Editing a minibinder against Immunity protein 51

A methionine sits in a loop of the bacterial Immunity protein 51, its flexible, oily side chain close to a group of leucines on the neighboring strands. Around this patch lie a histidine, a glutamine and several acidic residues. This was the site addressed by a helical minibinder of 74 residues.

Target sequence: MAKKNEFAPCQLLEHEDGTFSLLFTDFDTTADTFEELDQEGGGYGWHGVVDALVRMRAPKLKKKLSYDPEASMFVALSKDKDALRQVAELIASAVADPELLKEAITKADPDLMD

Starting binder: SEEERERREKAAKIAQILMGYAYRFLIRSGKIENALKELKNAYEQLADQYADNPDEKEALEEAFEEAEKLLKSQ

A model of the two together, with the target as the first chain:
Amino acid sequence: MAKKNEFAPCQLLEHEDGTFSLLFTDFDTTADTFEELDQEGGGYGWHGVVDALVRMRAPKLKKKLSYDPEASMFVALSKDKDALRQVAELIASAVADPELLKEAITKADPDLMD
Amino acid sequence: SEEERERREKAAKIAQILMGYAYRFLIRSGKIENALKELKNAYEQLADQYADNPDEKEALEEAFEEAEKLLKSQ
């Protein structure tokens, strides 16, 4: 294939200071799953899900990550590009596996989902 | 086609969100020159990711030009 995004379904941006942002906006395919659990599946919803997935599967990433979501966009920030690649893999897994996504939503900190 | 319309709409959403992200970076940094560099940097990186998708690249270019004009009018 031509050029591919190794961070799919997310986009990675490298900033001038050498730090990175991981962006995720493709919420349509998972909206029904969030709705089943009475949650909004936007940037704040995915903040809660990613925080839960990190606790569940990759807790060592927690100290490497900051989050800066908004309603229409999930954002994770790090100096460590590989940490963000692992976050992108966690997101891809939850997009592909509704049962994993439901578990993460259930285990999410409700204060983050707002 | 329906598929082409959907791709254009998705690209427009991504472009608008990216430009909003660049604008938020300006607010945090307080320097228009840094925001313009970051906007251009983001545009170039996303344009490379969508190299095989001409409708998406066109939407991204239009969003970049709009955001650039807005930032320069600050």

In the starting model, the binder's first helix laid Ile17 and Tyr21 against that methionine, the target's Met73. On the same helix, Lys13 formed a salt bridge with the target's Asp28, and Arg24 with its Asp68 and Glu70. The second helix followed the target strand from Gln11 to His15.

Each candidate was made from the best design so far, called the reference, and compared with it. All the structures, and every gain, loss or tie described here, are computational estimates rather than measurements.

The first candidate, Asn41Ser on the second helix, was predicted to stabilize the complex and became the reference. Asparagine had made a hydrogen bond to the backbone of the target's Glu14, whereas serine held no lasting contact. Elsewhere, the binder's Gln49 settled against the target's Gln11, and Tyr21 stopped leaning on the target's His15. The lost hydrogen bond was apparently dispensable, though the source of the gain is unclear.

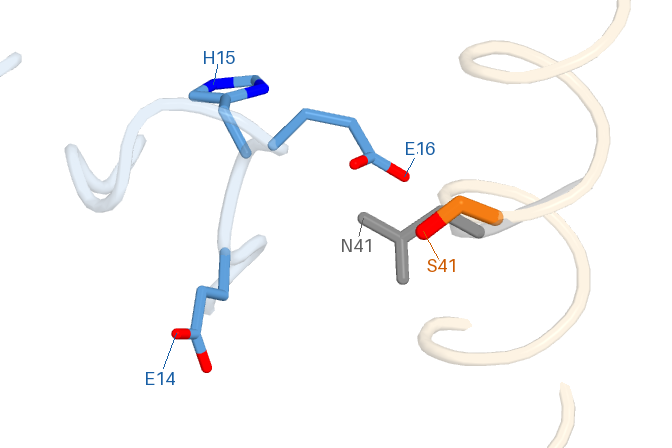
Asn41Ser, with the old side chain in gray, the new one in orange, and the target's Glu14, His15 and Glu16 in blue. In every panel, a dashed line is a polar contact in that particular model; the description keeps to bonds found in a majority of the models.

Phe25His, on the first helix, was computed to be unfavorable. Both rings only grazed the target's His15. The binder's Tyr21, however, now packed against His15 and hydrogen bonded to it, while giving up the target's Leu23 and Met73. Trading those nonpolar contacts for a more polar partner may have been a poor exchange.

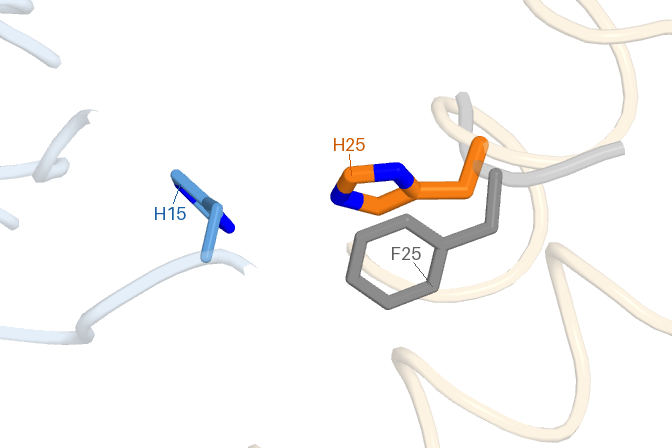
Phe25His beside the target's His15.

With Glu38His on the second helix, the modelled interface was about as good as before, and the reference stayed. Glutamate had brushed the target's His15 and Glu16, and histidine found no regular partner. A few other contacts lapsed, including the hydrogen bond from the binder's Tyr21 to the target's Ser21. Removing a negative charge near Glu16 may have offset those losses.

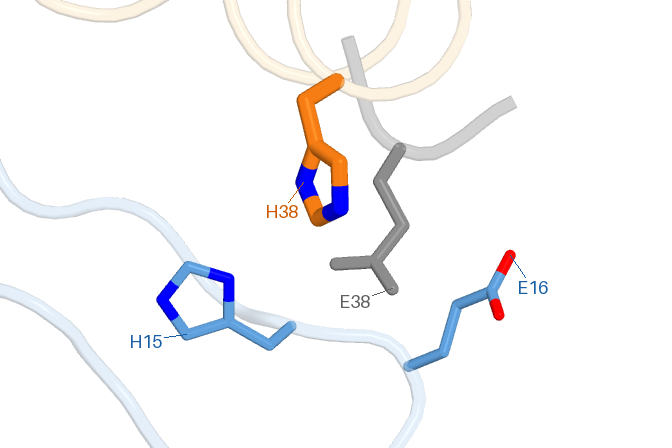
Glu38His with the target's His15 and Glu16.

Ile17Gln/Gln45Tyr underperformed badly in silico. Ile17 had rested on the target's Thr25 and Met73, while Gln45, on the second helix, had lain along its Leu13 and Glu14 and bonded to the Glu14 backbone. The candidate could not be placed reliably on the target. One edit made a hydrophobic contact polar and the other put a bulky ring where an amide had fitted, so either could be responsible.

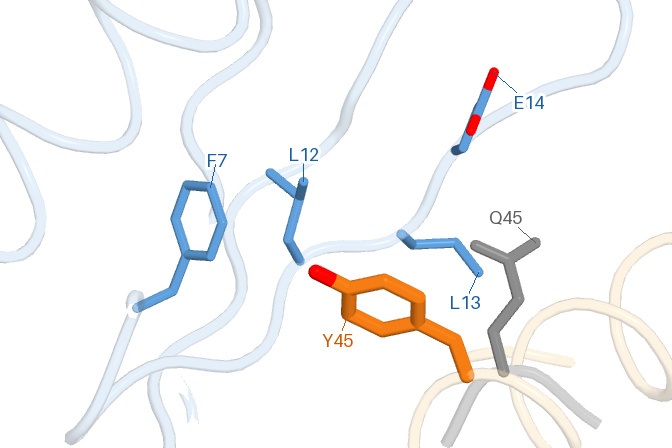
Gln45Tyr among the target's Phe7, Leu12, Leu13 and Glu14.

Arg24Tyr was predicted to destabilize the complex. The arginine had reached from the first helix to form salt bridges with Asp68 and Glu70 in a target loop. With tyrosine, the binding geometry became uncertain. A neutral ring cannot supply the positive charge that these carboxylates pair with, which is the likely cost.

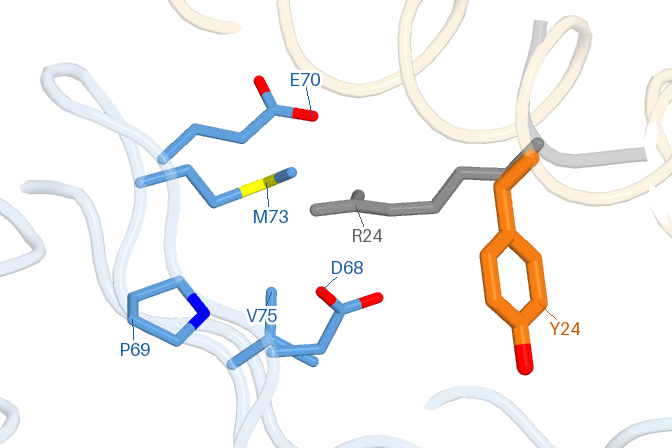
Arg24Tyr, laid onto the reference's pose, with the target's Asp68, Pro69, Glu70 and Met73.

The modelled interface deteriorated with Ile17Trp. Where isoleucine had touched the target's Thr25 and Met73, tryptophan spread over Leu13, Leu23, Met73 and Val75, and the binder shifted. Its Tyr21 lost the target's Leu13, Ser21 and Leu23 and turned to His15. The large indole seems to have competed with the tyrosine for the same patch, so its new contacts came at a neighbor's expense.

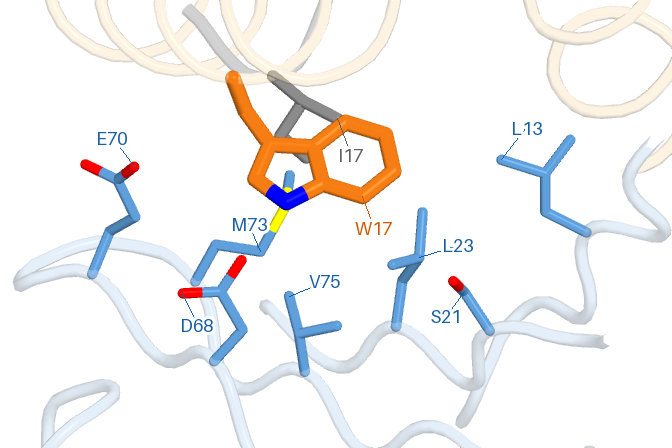
Ile17Trp, with the old binder laid onto the new pose, near the target's Leu13, Leu23, Met73 and Val75.

Tyr21Ile/Gln45Asp was computed to be strongly unfavorable. Tyr21 had covered the target's Leu13, Leu23 and Met73 and hydrogen bonded to its Ser21, and Gln45 had held the target's Glu14 backbone. No dependable pose emerged afterward. Isoleucine lacks both ring and hydroxyl, and aspartate would bring a negative charge near Glu14, but the two effects cannot be separated here.

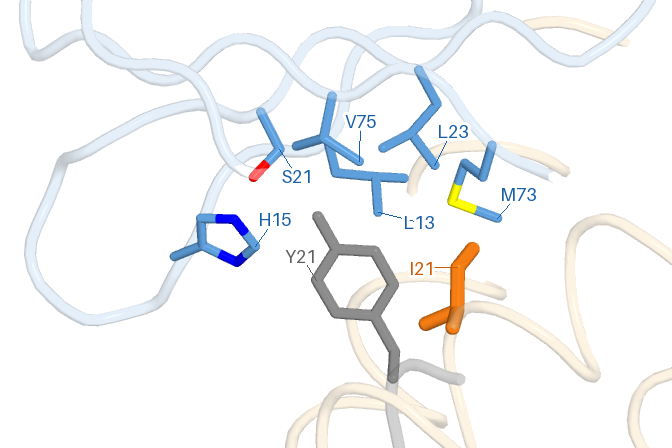
Tyr21Ile amid the target's Leu13, Ser21, Leu23 and Met73.

The candidate carrying Arg24Tyr/Tyr50Thr underperformed in silico. Besides removing the arginine that paired with the acidic loop, it replaced a second-helix tyrosine that had packed against the target's Gln11 and hydrogen bonded to it. Its placement was unresolved. Since Arg24Tyr alone had also been unfavorable, this says little about threonine at position 50.

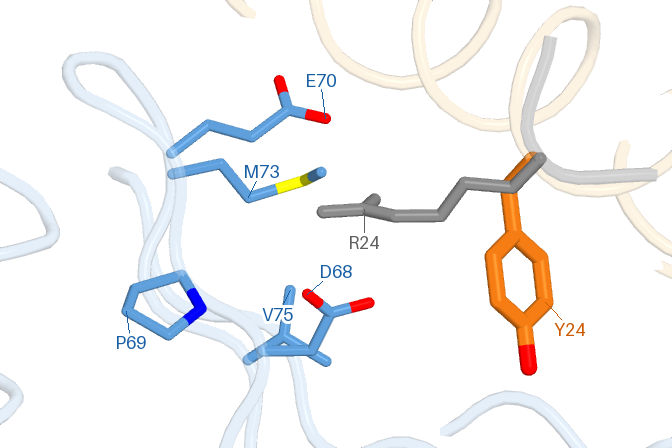
Arg24Tyr from the paired edit, laid onto the reference's pose, with the target's Asp68, Glu70 and Met73.

Gln49Asn, on the second helix, was predicted to stabilize the complex greatly and was carried forward. Glutamine had lain against the target's Gln11 and bonded to the backbone of Leu12. Asparagine, the same amide on a chain one carbon shorter, only skimmed the target's Lys3 in this model. These contacts do not explain so large a gain.

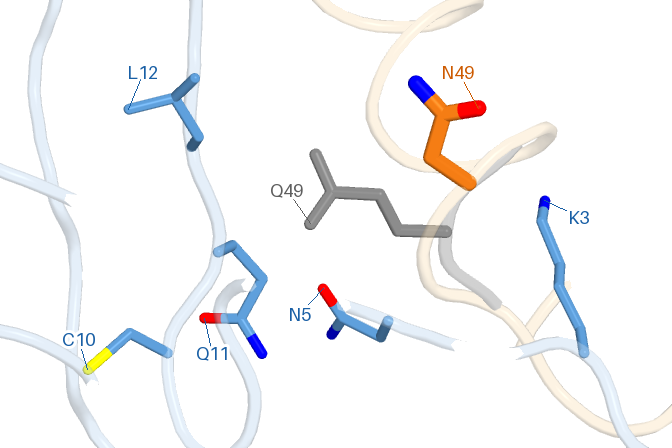
Gln49Asn with the target's Lys3, Asn5, Gln11 and Leu12.

Tyr21His made the modelled interface deteriorate sharply. In the new reference, the tyrosine hydrogen bonded to the target's Ser21 and nestled against Leu23, Met73 and Val75. Histidine reached only Leu13. Although the binder's Glu38 gained a bond to the target's His15, and Leu46 a contact with the target's Leu13, the smaller, more polar ring probably left the hydrophobic patch poorly covered.

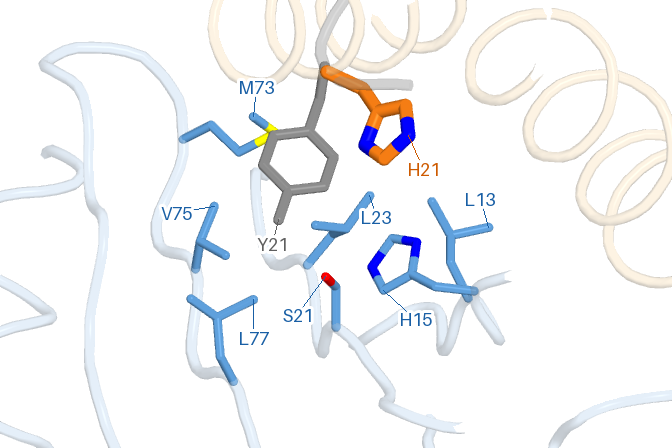
Tyr21His with the target's Leu13, Ser21, Leu23, Met73 and Val75.

Ile14Thr/Asp52Tyr outperformed the reference in silico and took its place. At position 14 on the first helix, old and new side chains alike made only glancing contact with the target's Thr25. In the binder's loop, Asp52 had lacked a stable partner, while tyrosine just reached the target's Asn5. Shedding a negative charge may help against an acidic target, but neither edit was tried alone.

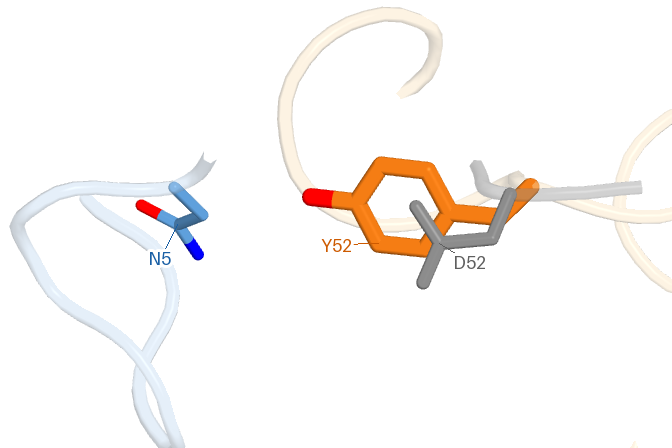
Asp52Tyr near the target's Asn5.

Next, Tyr52Leu was computed to be highly unfavorable. The light touch on the target's Asn5 disappeared and the binder moved. Its Arg24 gained contacts with the target's Asp68 and Glu70, but its Lys10 lost salt bridges to Asp26 and Asp28, and its Leu18 left the target's Leu23. The loop tyrosine may therefore help set the overall pose despite making so little contact itself.

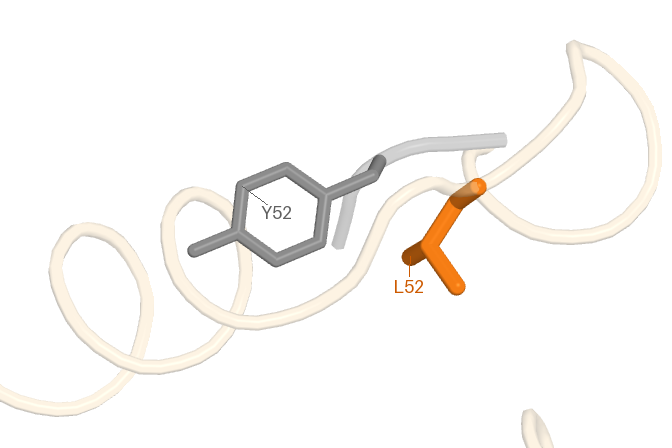
Tyr52Leu, with the old binder laid onto the new pose.

Ala47Leu, on the second helix, was predicted to destabilize the complex severely. Alanine had no consistent target contact, and leucine scarcely reached the target's Lys3. The binder's Asn49, which in the reference now packed and hydrogen bonded against the target's Asn5, lost that hold, while Tyr50 picked up the target's Asn5 and Leu12. The added bulk plausibly disturbed how this end of the helix was seated.

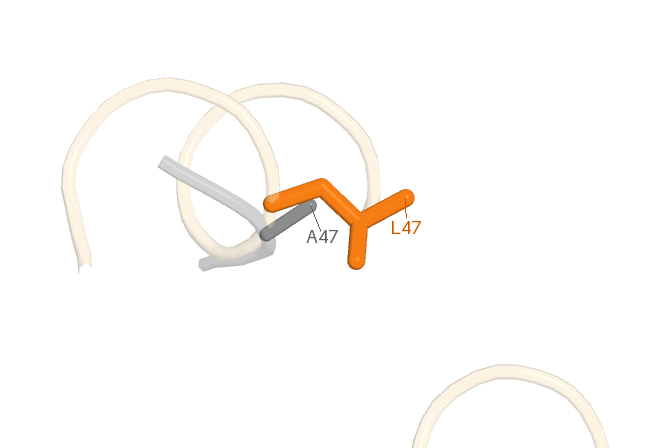
Ala47Leu, with no target residue close enough to be drawn.

The Phe25Met candidate underperformed by a wide margin in silico. In this reference, Phe25 rested against the target's His15, a contact that methionine did not maintain. The binder's Lys10 also lost the target's Asp28, and Asn49 parted from the target's Asn5. A flat phenyl ring may support the histidine better than a flexible chain can.

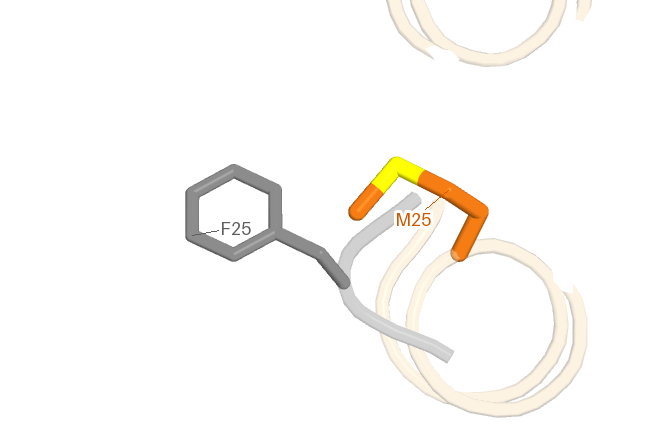
Phe25Met, with the old binder superimposed on the new pose.

Phe25Met/Tyr50Phe was also computed to be very unfavorable. Position 25 again lost the target's His15, and phenylalanine at 50 did not keep the tyrosine's contact with the target's Gln11. The binder's Asn49 lost hydrogen bonds to the target's Asn5 and Leu12, although Lys37 gained a salt bridge to the target's Glu16. Phe25Met was already costly alone, so the value of the Tyr50 hydroxyl remains open.

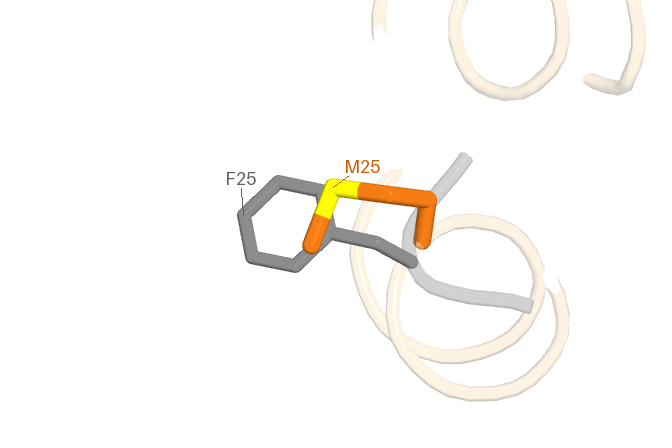
Phe25Met from the paired edit, with the old binder laid onto the new pose.

Tyr21His was tried again on the updated reference, and the modelled interface deteriorated steeply. Tyrosine had spanned the target's Leu13, Leu23, Met73 and Val75 while bonding to its Ser21, and this time histidine gave no trustworthy pose. The same result in two backgrounds suggests that this spot suits a large ring with a polar tip.

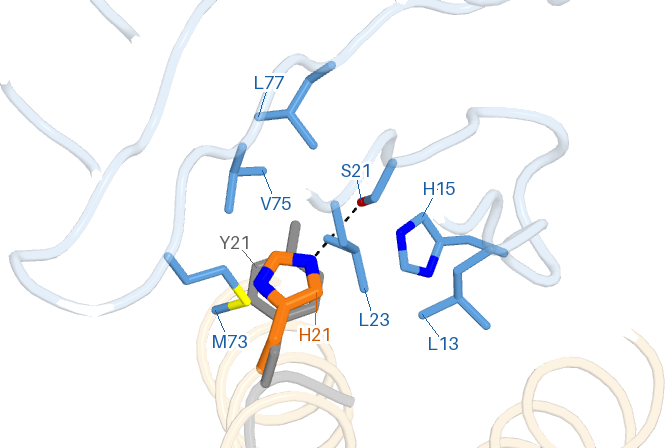
Tyr21His among the target's Leu13, His15, Ser21, Leu23 and Met73.

Ile17Phe was predicted to destabilize the complex markedly. Isoleucine had fitted against Ser72 and Met73 in the target's loop, and with phenylalanine the binder could not be positioned with confidence. Taken with the tryptophan result, this suggests that being hydrophobic is not enough here, and that a compact side chain fits better than an aromatic one.

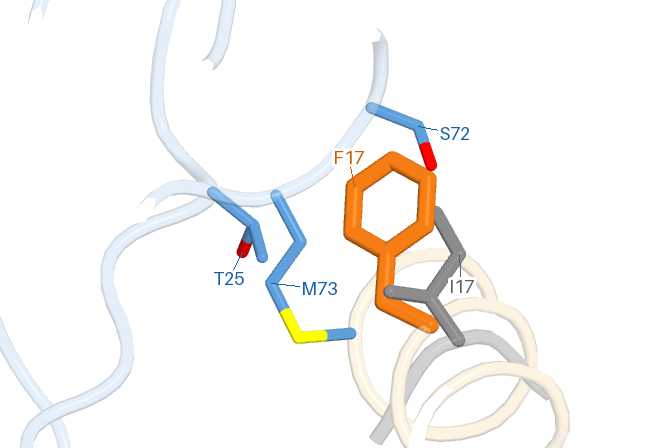
Ile17Phe beside the target's Thr25, Ser72 and Met73.

Lys10Arg, on the first helix, underperformed heavily in silico. Lysine had formed salt bridges with both Asp26 and Asp28 of the target, whereas arginine made only marginal contact with Asp28. The charge was unchanged, so the likely problem was geometry: the longer side chain and its broad guanidinium group may not fit where the small amine did.

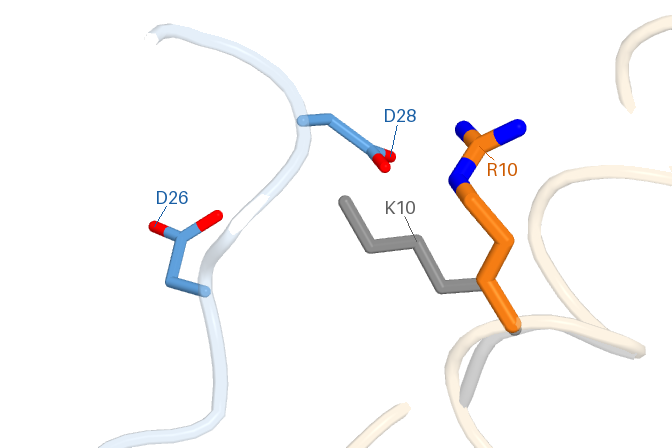
Lys10Arg with the target's Asp26 and Asp28.

The best design overall carried Ile14Thr/Asn41Ser/Gln49Asn/Asp52Tyr. It far outperformed the starting binder in silico, and its interface was predicted with confidence.

Final binder: SEEERERREKAAKTAQILMGYAYRFLIRSGKIENALKELKSAYEQLADNYAYNPDEKEALEEAFEEAEKLLKSQ

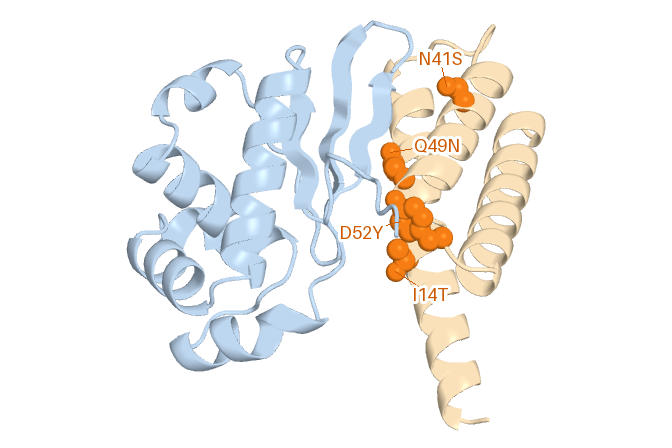
The whole final complex, with the target in pale blue, the binder in pale orange and the side chains that differ from the start as orange spheres.

For this target, the predictions favor a hydrophobic center built around the binder's Tyr21, whose ring covers the target's Leu13, Leu23, Met73 and Val75 and whose hydroxyl can bond to its Ser21. Beside it they favor a compact isoleucine at binder position 17, against the target's Met73, and a phenylalanine at 25, against its His15. Positive charges meet the acidic rim: the binder's Lys10 pairs with the target's Asp26 and Asp28, and the binder's Arg24 and Arg28 pair with Glu70 and Asp68 respectively, though Arg28 was never varied.

On the second helix, the favored model lines the target strand from Gln11 to Glu14 with the binder's Ala42, Leu46 and Tyr50, while Gln45 and Asn49 hydrogen bond to the strand's backbone. The predictions prefer short side chains at several positions here, with serine at 41, alanine at 47 and asparagine at 49, followed by tyrosine rather than leucine at loop position 52. They argue against aromatic bulk at 17, histidine at 21, tyrosine at 24, histidine or methionine at 25, leucine at 47, and even the seemingly mild exchange of lysine for arginine at 10.